# A nanobody against a DUF3024 domain-containing protein

A protein surface built from a strand and a neighboring helix poses a mixed chemical problem. Backbone groups need hydrogen-bond partners, hydrophobic side chains need cover, and charged groups are costly to bury alone. Here a 126-residue nanobody faced such a site on a DUF3024 domain-containing protein from Chloroflexota. Every structure and binding outcome below came from computation rather than experiment.

Target sequence: MTPDDFERDVRAIVAAWAYICWIYLLDKTKRAVKMRLHIDNECFVQVYANLQKSLISYTLVLNRTRIYGRDYDGGKWHRHPYDAPESHDFSDEGSRETSLSEFLAEAQLILQASGIL

Starting nanobody: QVQLVESGGGLVQAGGSLRLSCAVSGRTLTLEAVGWFRQAPGKEREFVAGIVLWNDKTYVADSAKGRFTISRDNAKNSVYLQMDSLKPEDTALYYCAAWRAYPLRRPFAEEWVDYWGQGTQVTVSS

The two are predicted to dock like this:
């Protein structure tokens, strides 16, 4: 998988999620891609992948602060839970393999419960 | 950090053809789309055609559909507007535009344009 393939896959997935309003490509190199999937000016899902290093990061940002996240690093997933975003959750749920579609579903529920959606 | 330079405008007789070029330079890898607007004297600026850079999908305004074609050449970092069957009402200042954000509900919205060219004049005589 290349950064171009990853970007194309992200754009195809996002089309199914009506709460995402615009896409912003922050950076793309031969090894990595960073995108923001915006709900509004202050709220977005940031997607980062370094395909050479096998790193993936999904981050829900509100008002410049991470409020939820899931990362793949060192061959393992972990979660930054909504109630403790600075912590690393390596439990069975926190280490569960997570697709972008699954992350967007989780983010939508968090935003609905927070009254943002 | 993105510059757009238009060329290829000029005077052409009705029924004729003209090809506009937009040279795109600078930090171009983060652009989402490039397109063309035009403004005739005394009128509001209007969308003409656009191309989405990650999938090469093209859009042409109804007033130009079937007559104008947008394309690009990645090797030259250029976007072209081929204008055929030109009419006097196509007379306008033509602007290249570029977007860094892609609004999923209103692609090619003028208020989302991040970079504008200086414009190139197209004049179609009878």
């Amino acid at each position: 998988m290349t950064p171009d393939d990853f970007e194309r896959d992200v754009r195809a997935i996002v089309a199914a999620w009506a709460y995402i309003c615009w896409i912003y490509l922050l950076d793309k190199t031969k090894r990595a891609v960073k995108m923001r999937l915006h709900i509004d000016n202050e709220c977005f899902v940031q997607v980062y992948a370094n395909l050479q290093k096998s790193l993936i990061s999904y981050t829900l940002v509100l008002n410049r602060t991470r409020i939820y996240g899931r990362d793949y690093d060192g061959g393992k997933w972990h979660r930054h839970p909504y109630d403790a975003p600075e912590s690393h959750d390596f439990s069975d749920e926190g280490s569960r393999e997570t697709s972008l579609s699954e992350f967007l579903a989780e983010a939508q529920l968090i935003l609905q419960a927070s009254g943002i959606l | 950090q993105v510059q757009l330079v238009e060329s290829g405008g000029g005077l052409v007789q009705a029924g004729g053809s003209l090809r506009l070029s937009c040279a795109v330079s600078g930090r171009t890898l983060t652009l989402e789309a490039v397109g063309w607007f035009r403004q005739a004297p005394g009128k509001e600026r209007e969308f003409v055609a656009g191309i989405v850079l990650w999938n090469d999908k093209t859009y042409v305004a109804d007033s130009a559909k079937g007559r104008f074609t947008i394309s690009r050449d990645n090797a030259k970092n250029s976007v072209y507007l081929q204008m055929d069957s030109l009419k006097p009402e196509d007379t306008a200042l033509y602007y290249c535009a570029a977007w860094r954000a892609y609004p999923l509900r209103r692609p090619f919205a003028e208020e989302w344009v991040d970079y504008w060219g200086q414009g190139t004049q197209v004049t179609v005589s009878s």

Numbering runs sequentially along each chain and follows no antibody scheme.

In the starting model, all three binding loops reached the target. From CDR1, R27 met target L26 and D27, T30 lay against target L25, and E32 engaged target R11 and the L25 backbone. From CDR2, W54 rested on target R11. CDR3 followed the target from I20 to Y24, using R100, A101, Y102, L104 and W112. A script chose the substitutions, and each trial was built on the running best and compared with it.

## CDR1 and CDR3 along the target strand

Trial 1 made T30→R/R105→F. Binder T30 had packed against target L25, while R105 only grazed target A18 and C21. In simulations of the complex, the variant bound far less favorably than the running best. It had no reliable placement, so its contacts could not be read. A long, charged arginine may have suited the leucine surface poorly, but either substitution could have been responsible.

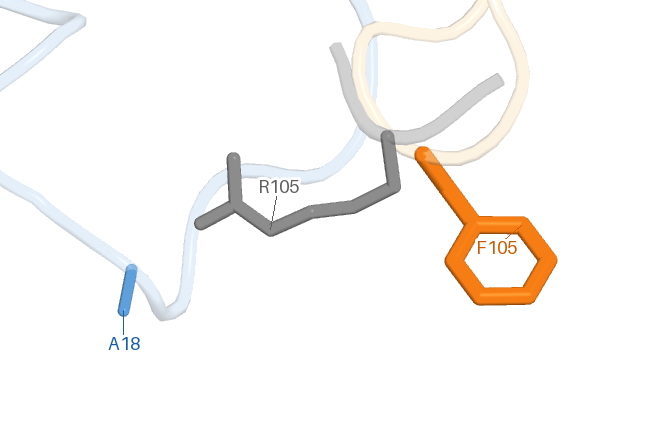
R105→F overlaid on the earlier pose near target A18, with the old side chain gray, the new one orange and the target residue blue. The close-ups each come from a single predicted structure, whose polar contacts are dashed; some don't hold up in repeat predictions, and the text doesn't count them.

Trial 2 tried L29→F/R100→E. Binder L29 had brushed target L25 and K28, and R100 had both packed against and hydrogen-bonded to target Y24. The pair compromised predicted affinity. The nanobody adopted a different pose, with F29 skimming target Y24 and L26. E100 lay against target D27 and Y48 and made a backbone hydrogen bond with K34. Two negative charges so close together, E100 and D27, were a plausible cost.

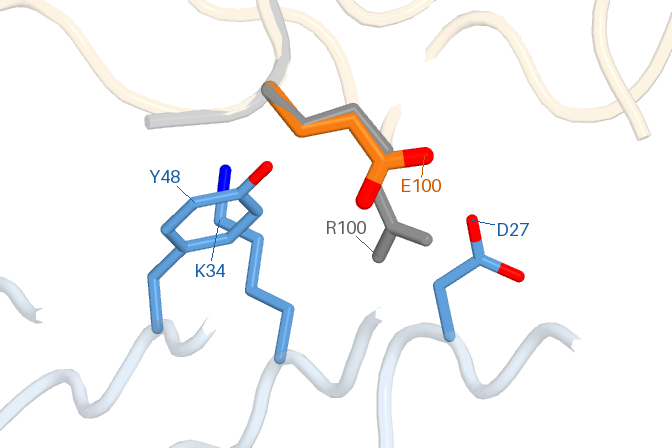
R100→E with target D27, K34 and Y48, the old binder overlaid on the variant's pose.

Trial 3 made R100→V alone, again replacing the arginine that lay on target Y24. What this did, basically, was reduce predicted binding sharply, leaving no dependable pose. Valine is short and has no side-chain hydrogen-bond donor, so it probably could not reproduce arginine's hold on the tyrosine.

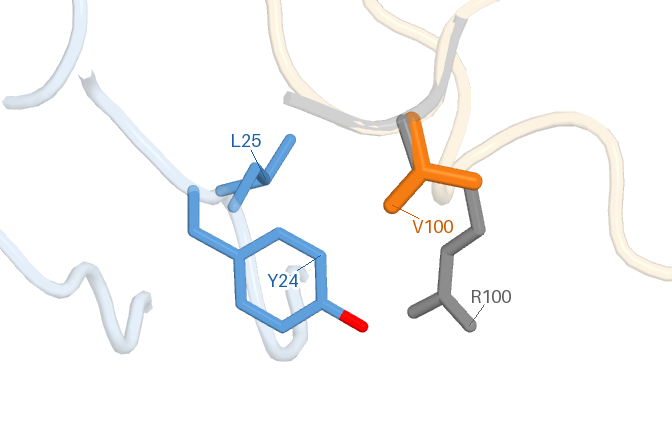
R100→V overlaid on the earlier pose beside target Y24 and L25.

Trial 4 combined E32→Y/R105→T. Binder E32 had formed a salt bridge with target R11 and a hydrogen bond to the L25 backbone, whereas R105 sat at the fringe, by target A18 and C21. The pair made modelled binding much weaker, and the complex could not be placed with confidence. Loss of the charge pair was the likelier cause, though this trial did not separate the substitutions.

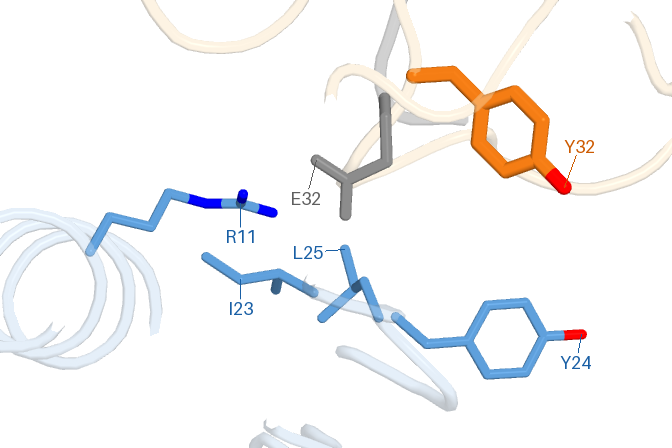
E32→Y overlaid on the earlier pose among target R11, I23, Y24 and L25.

Trial 5 introduced T30→S/Y102→H. Binder T30 had rested on target L25, and Y102 had been hydrogen-bonded to target I23, backbone to backbone. With these substitutions, the complex was expected to be far less stable, and its geometry was uncertain. Histidine retains the same backbone groups, so the cost may have come from reshaping that side chain, from losing threonine's methyl group, or from both.

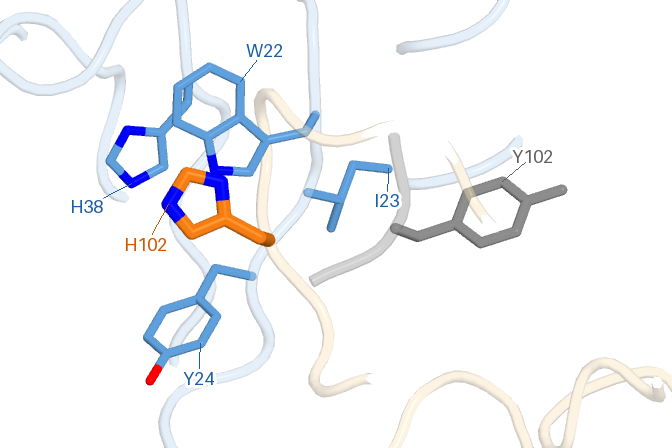
Y102→H overlaid on the earlier pose near target W22, I23, Y24 and H38.

Trial 6 made R100→G, removing the side chain that met target Y24. The simulated variant bound much less favorably than the running best, which was still the starting design. No trustworthy pose emerged. Glycine may have loosened the loop, but since glutamate and valine had also lost ground, the simplest inference was that arginine's reach and hydrogen bonding mattered.

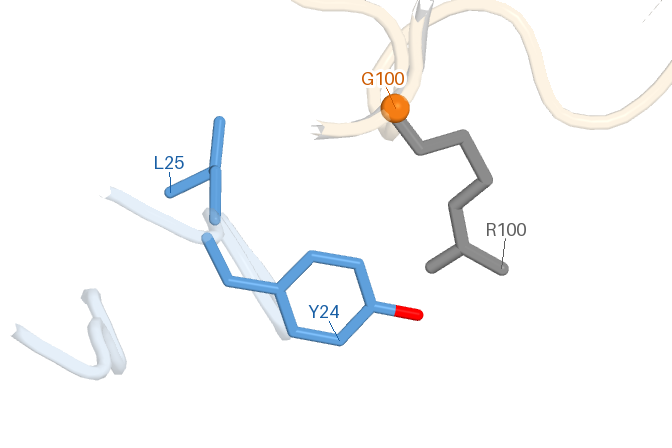
R100→G overlaid on the earlier pose beside target Y24 and L25.

## Around target R11 and the neighboring strand

Trial 7 made W54→F/R105→K. Binder W54 had leaned on target R11, and R105 had lightly touched target A18 and C21. The pair greatly boosted predicted affinity and was carried forward in the running best.

F54 still packed against R11, while K105 had no persistent target contact. Elsewhere, binder T30 gained packing on target L26, and L104 lost its packing on target W22. An aromatic face suits arginine's flat, charged end, and the smaller ring may have let the loops settle differently. Neither substitution was tested alone, so neither could take the credit.

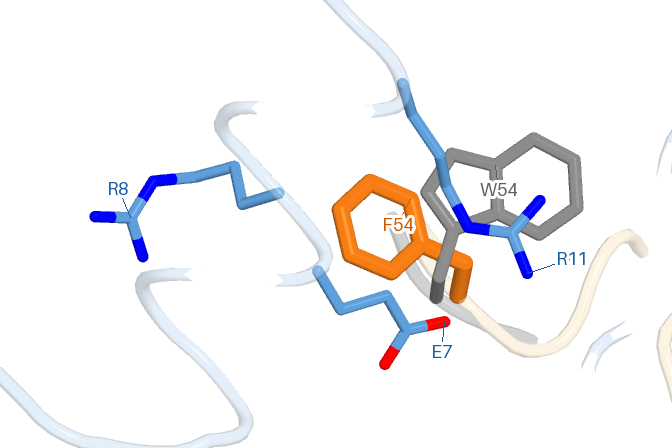
W54→F beside target E7, R8 and R11.

Trial 8 tried V52→I/L104→P. Binder V52 had no lasting target contact, but L104 packed against target I20 and C21 and shared a backbone hydrogen bond with C21. In essence, the pair reduced computed binding severely. The nanobody took another pose, with I52 grazing target R66 and P104 grazing D71 and H80. Proline lacks a backbone NH and restricts the chain, so it plausibly disrupted the pairing with C21.

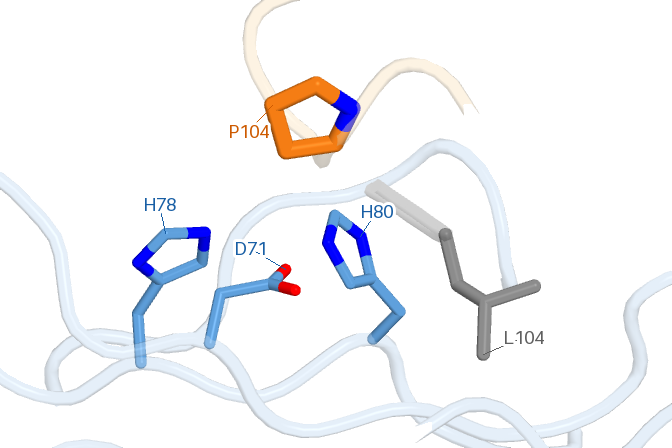
L104→P with target D71, H78 and H80, the old binder overlaid on the variant's pose.

Trial 9 made E32→Y by itself, replacing the salt-bridge partner of target R11. This made predicted binding far weaker, with no reliable pose to inspect. Unlike trial 4, it tied the loss to position 32. The missing charge and the ring's added bulk were both possible reasons.

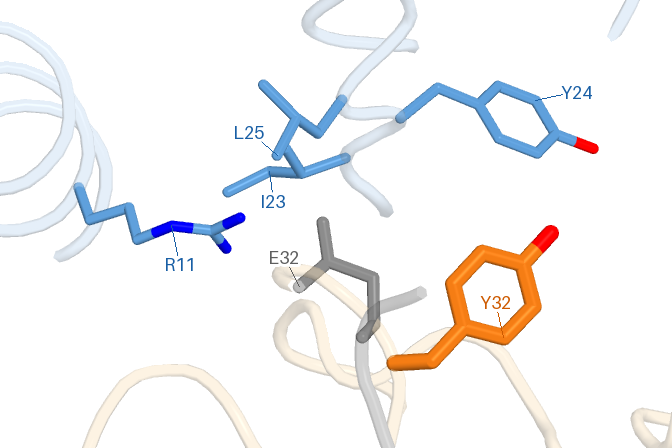
E32→Y overlaid on the earlier pose with target R11, I23, Y24 and L25.

Trial 10 combined R27→I/L104→Y. In the running best, binder R27 only skimmed target L26 and D27, while L104 lay on target I20 and C21 and paired with the C21 backbone. Once the binder acquired both substitutions, the complex was predicted to be much less stable, and its arrangement was unresolved. Tyrosine may have been too large or polar for leucine's place, although an effect of I27 could not be excluded.

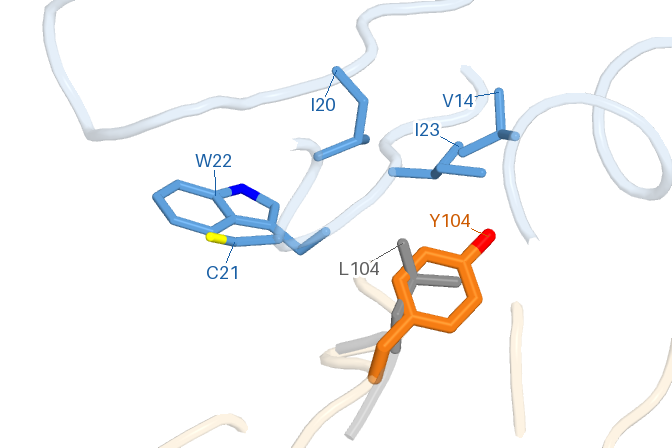
L104→Y among target V14, I20, C21, W22 and I23.

Trial 11 made E32→G, taking away the carboxylate paired with target R11. In simulation, this variant bound far less favorably than the running best and found no convincing placement. Glycine adds no bulk, so crowding could not explain both this result and that of tyrosine. Their shared loss of the negative charge was the better explanation.

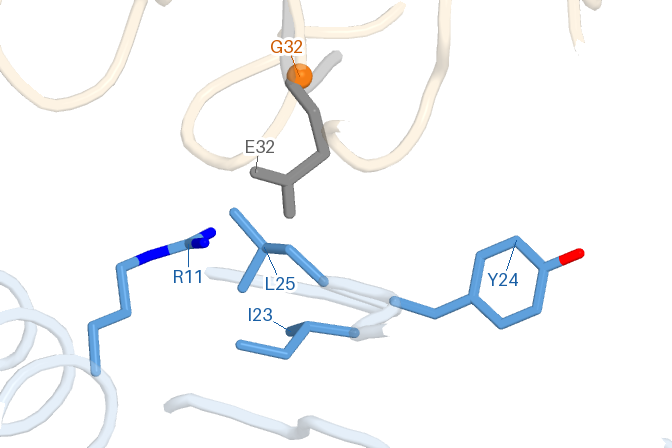
E32→G overlaid on the earlier pose near target R11, I23, Y24 and L25.

Trial 12 tried L29→V/F54→W. Binder L29 had made glancing contact with target L25 and K28, and F54 had rested on target R11. The pair badly compromised predicted affinity.

V29 had no steady contact, and W54 still lay on R11. Binder A101 gained packing on target W22, as did L104 on W22 and I23, but T30 lost target L26. That loss mirrored trial 7 and was consistent with a preference for phenylalanine at 54, though shortening residue 29 could also have mattered.

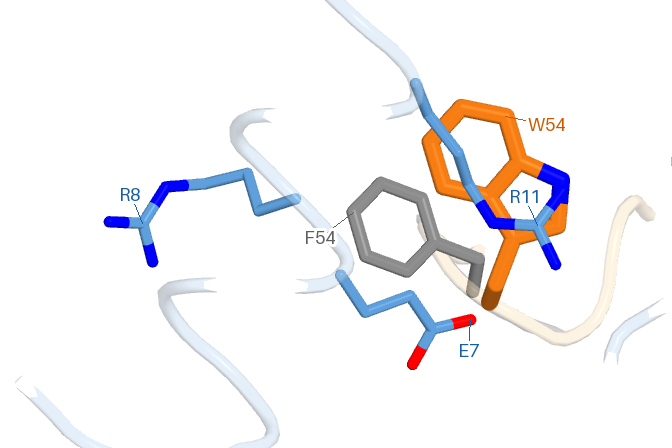
F54→W beside target E7, R8 and R11.

## CDR3 and the surface around target W22

Trial 13 made E110→L, at a binder position with no steady target contact. What it did, basically, was boost predicted binding, and L110 joined F54 and K105 in the running best. The leucine made no lasting contact either, so the contacts did not explain the gain. An effect on loop shape or overall charge was possible.

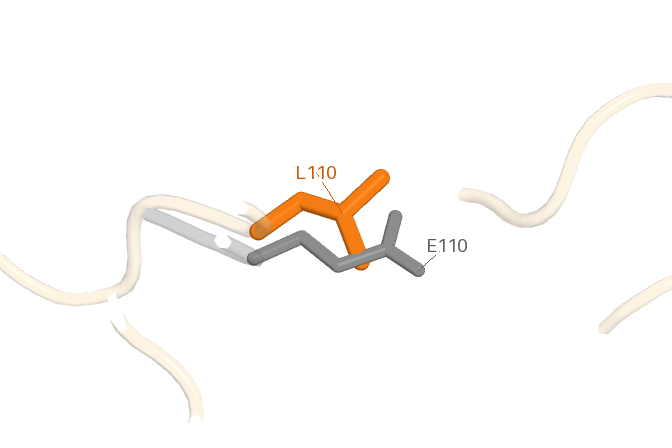
E110→L, with no target residue close enough to be drawn.

Trial 14 made A101→V, where the binder's alanine sat against target W22 and Y24. The substitution made modelled binding much weaker. Valine still touched both rings, and binder L104 gained packing on W22, but R100 lost its packing on target Y24 and Y102 lost its packing on target I23. The branched side chain probably pushed its neighbors out of place in a space that alanine already filled.

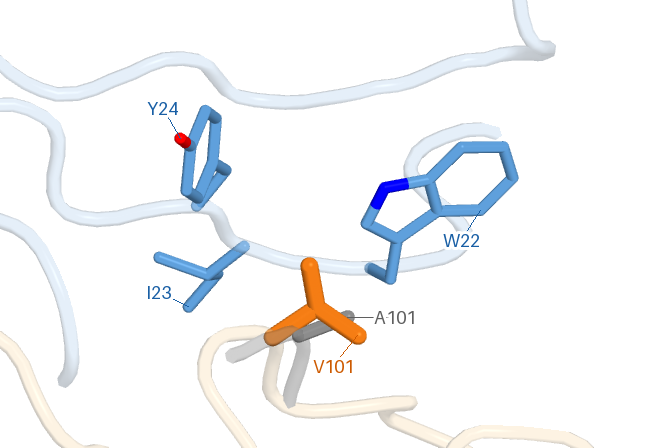
A101→V against target W22, I23 and Y24.

Trial 15 made P103→L, replacing a binder proline that only brushed target C21 and W22. With leucine there, the complex was expected to be more stable, and the variant became the running best. L103 touched the same residues just as lightly, but its neighbor L104 gained packing on target W22 and I23. Releasing proline's constraint may have let the loop fit better. Those contacts had also appeared in trial 12, however, so they alone did not guarantee a gain.

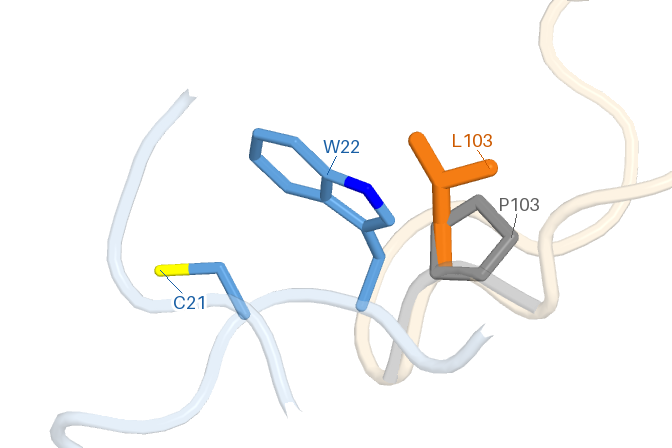
P103→L near target C21 and W22.

## Packing at target R11 and from I23 to L26

Trial 16 combined T30→K/F54→S. Binder T30 had packed against target L25 and L26, and F54 against target R11. The simulated variant bound far less favorably than the running best. K30 merely grazed the leucines, S54 still touched R11, and binder L104 lost its packing on target W22. Lysine probably fitted the leucines poorly, and serine offered R11 no aromatic face, but their separate costs were unknown.

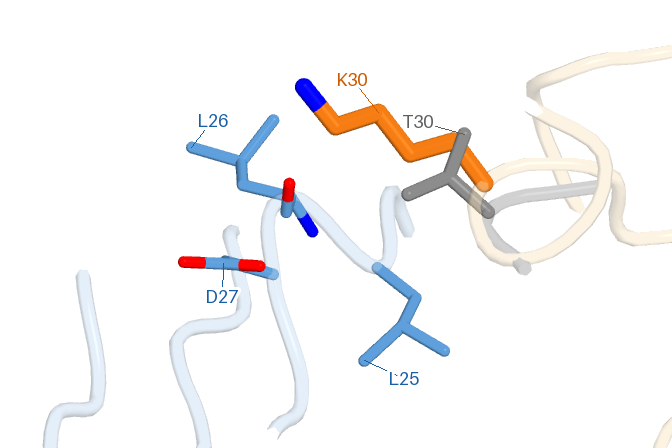
T30→K beside target L25, L26 and D27.

Trial 17 made Y102→N. The binder's tyrosine had packed against target I23 as well as pairing with its backbone. The substitution severely compromised predicted affinity and left no dependable pose. Asparagine could in principle make the same backbone bond, which suggested that the tyrosine side chain helped hold this segment in place. The histidine variant in trial 5 fitted that reading too.

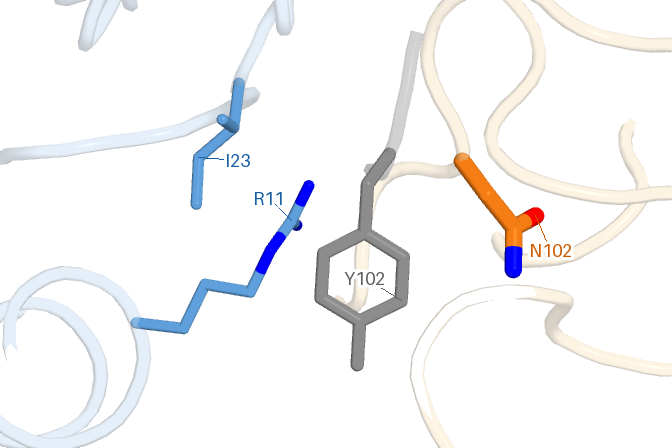
Y102→N overlaid on the earlier pose near target R11 and I23.

## What this target wants from a binder

The best design overall came from trial 15 and carried W54→F/P103→L/R105→K/E110→L. It was predicted to bind far better than the starting nanobody, with a confidently modelled interface.

Final nanobody: QVQLVESGGGLVQAGGSLRLSCAVSGRTLTLEAVGWFRQAPGKEREFVAGIVLFNDKTYVADSAKGRFTISRDNAKNSVYLQMDSLKPEDTALYYCAAWRAYLLKRPFALEWVDYWGQGTQVTVSS

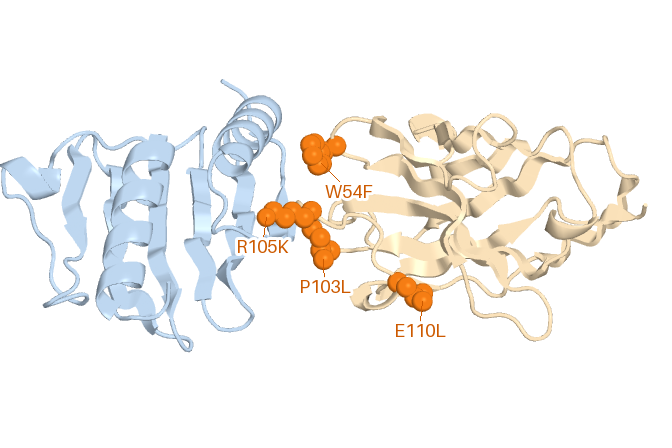
The whole final complex, with the target pale blue, the binder pale orange and the side chains that differ from the start shown as orange spheres.

The predictions favored a CDR3 that paired with the target strand, through backbone hydrogen bonds from Y102 to target I23 and from L104 to target C21. Around those bonds they favored a long arginine at 100 against target Y24, a small alanine at 101 against W22 and Y24, a tyrosine at 102, and a leucine at 104 covering target I20 through I23. Binder W112 also lay on target W22 but was never varied.

At target R11, the models favored a negative charge from E32, which also hydrogen-bonded to the target L25 backbone, together with a phenylalanine at 54. A compact T30 covered target L25 and L26, and L29 rested on target K28. The preferences at 29, 30, 54 and 104 were less certain, because those positions changed only in pairs. Leucines at 103 and 110 each improved predicted binding with little or no direct contact.

The predictions argued against removing the charge at 32, replacing R100 with a short or acidic residue, enlarging A101, or exchanging Y102 for a smaller polar side chain. More tentatively, they disfavored long basic residues at 30, serine at 54, and proline or tyrosine at 104.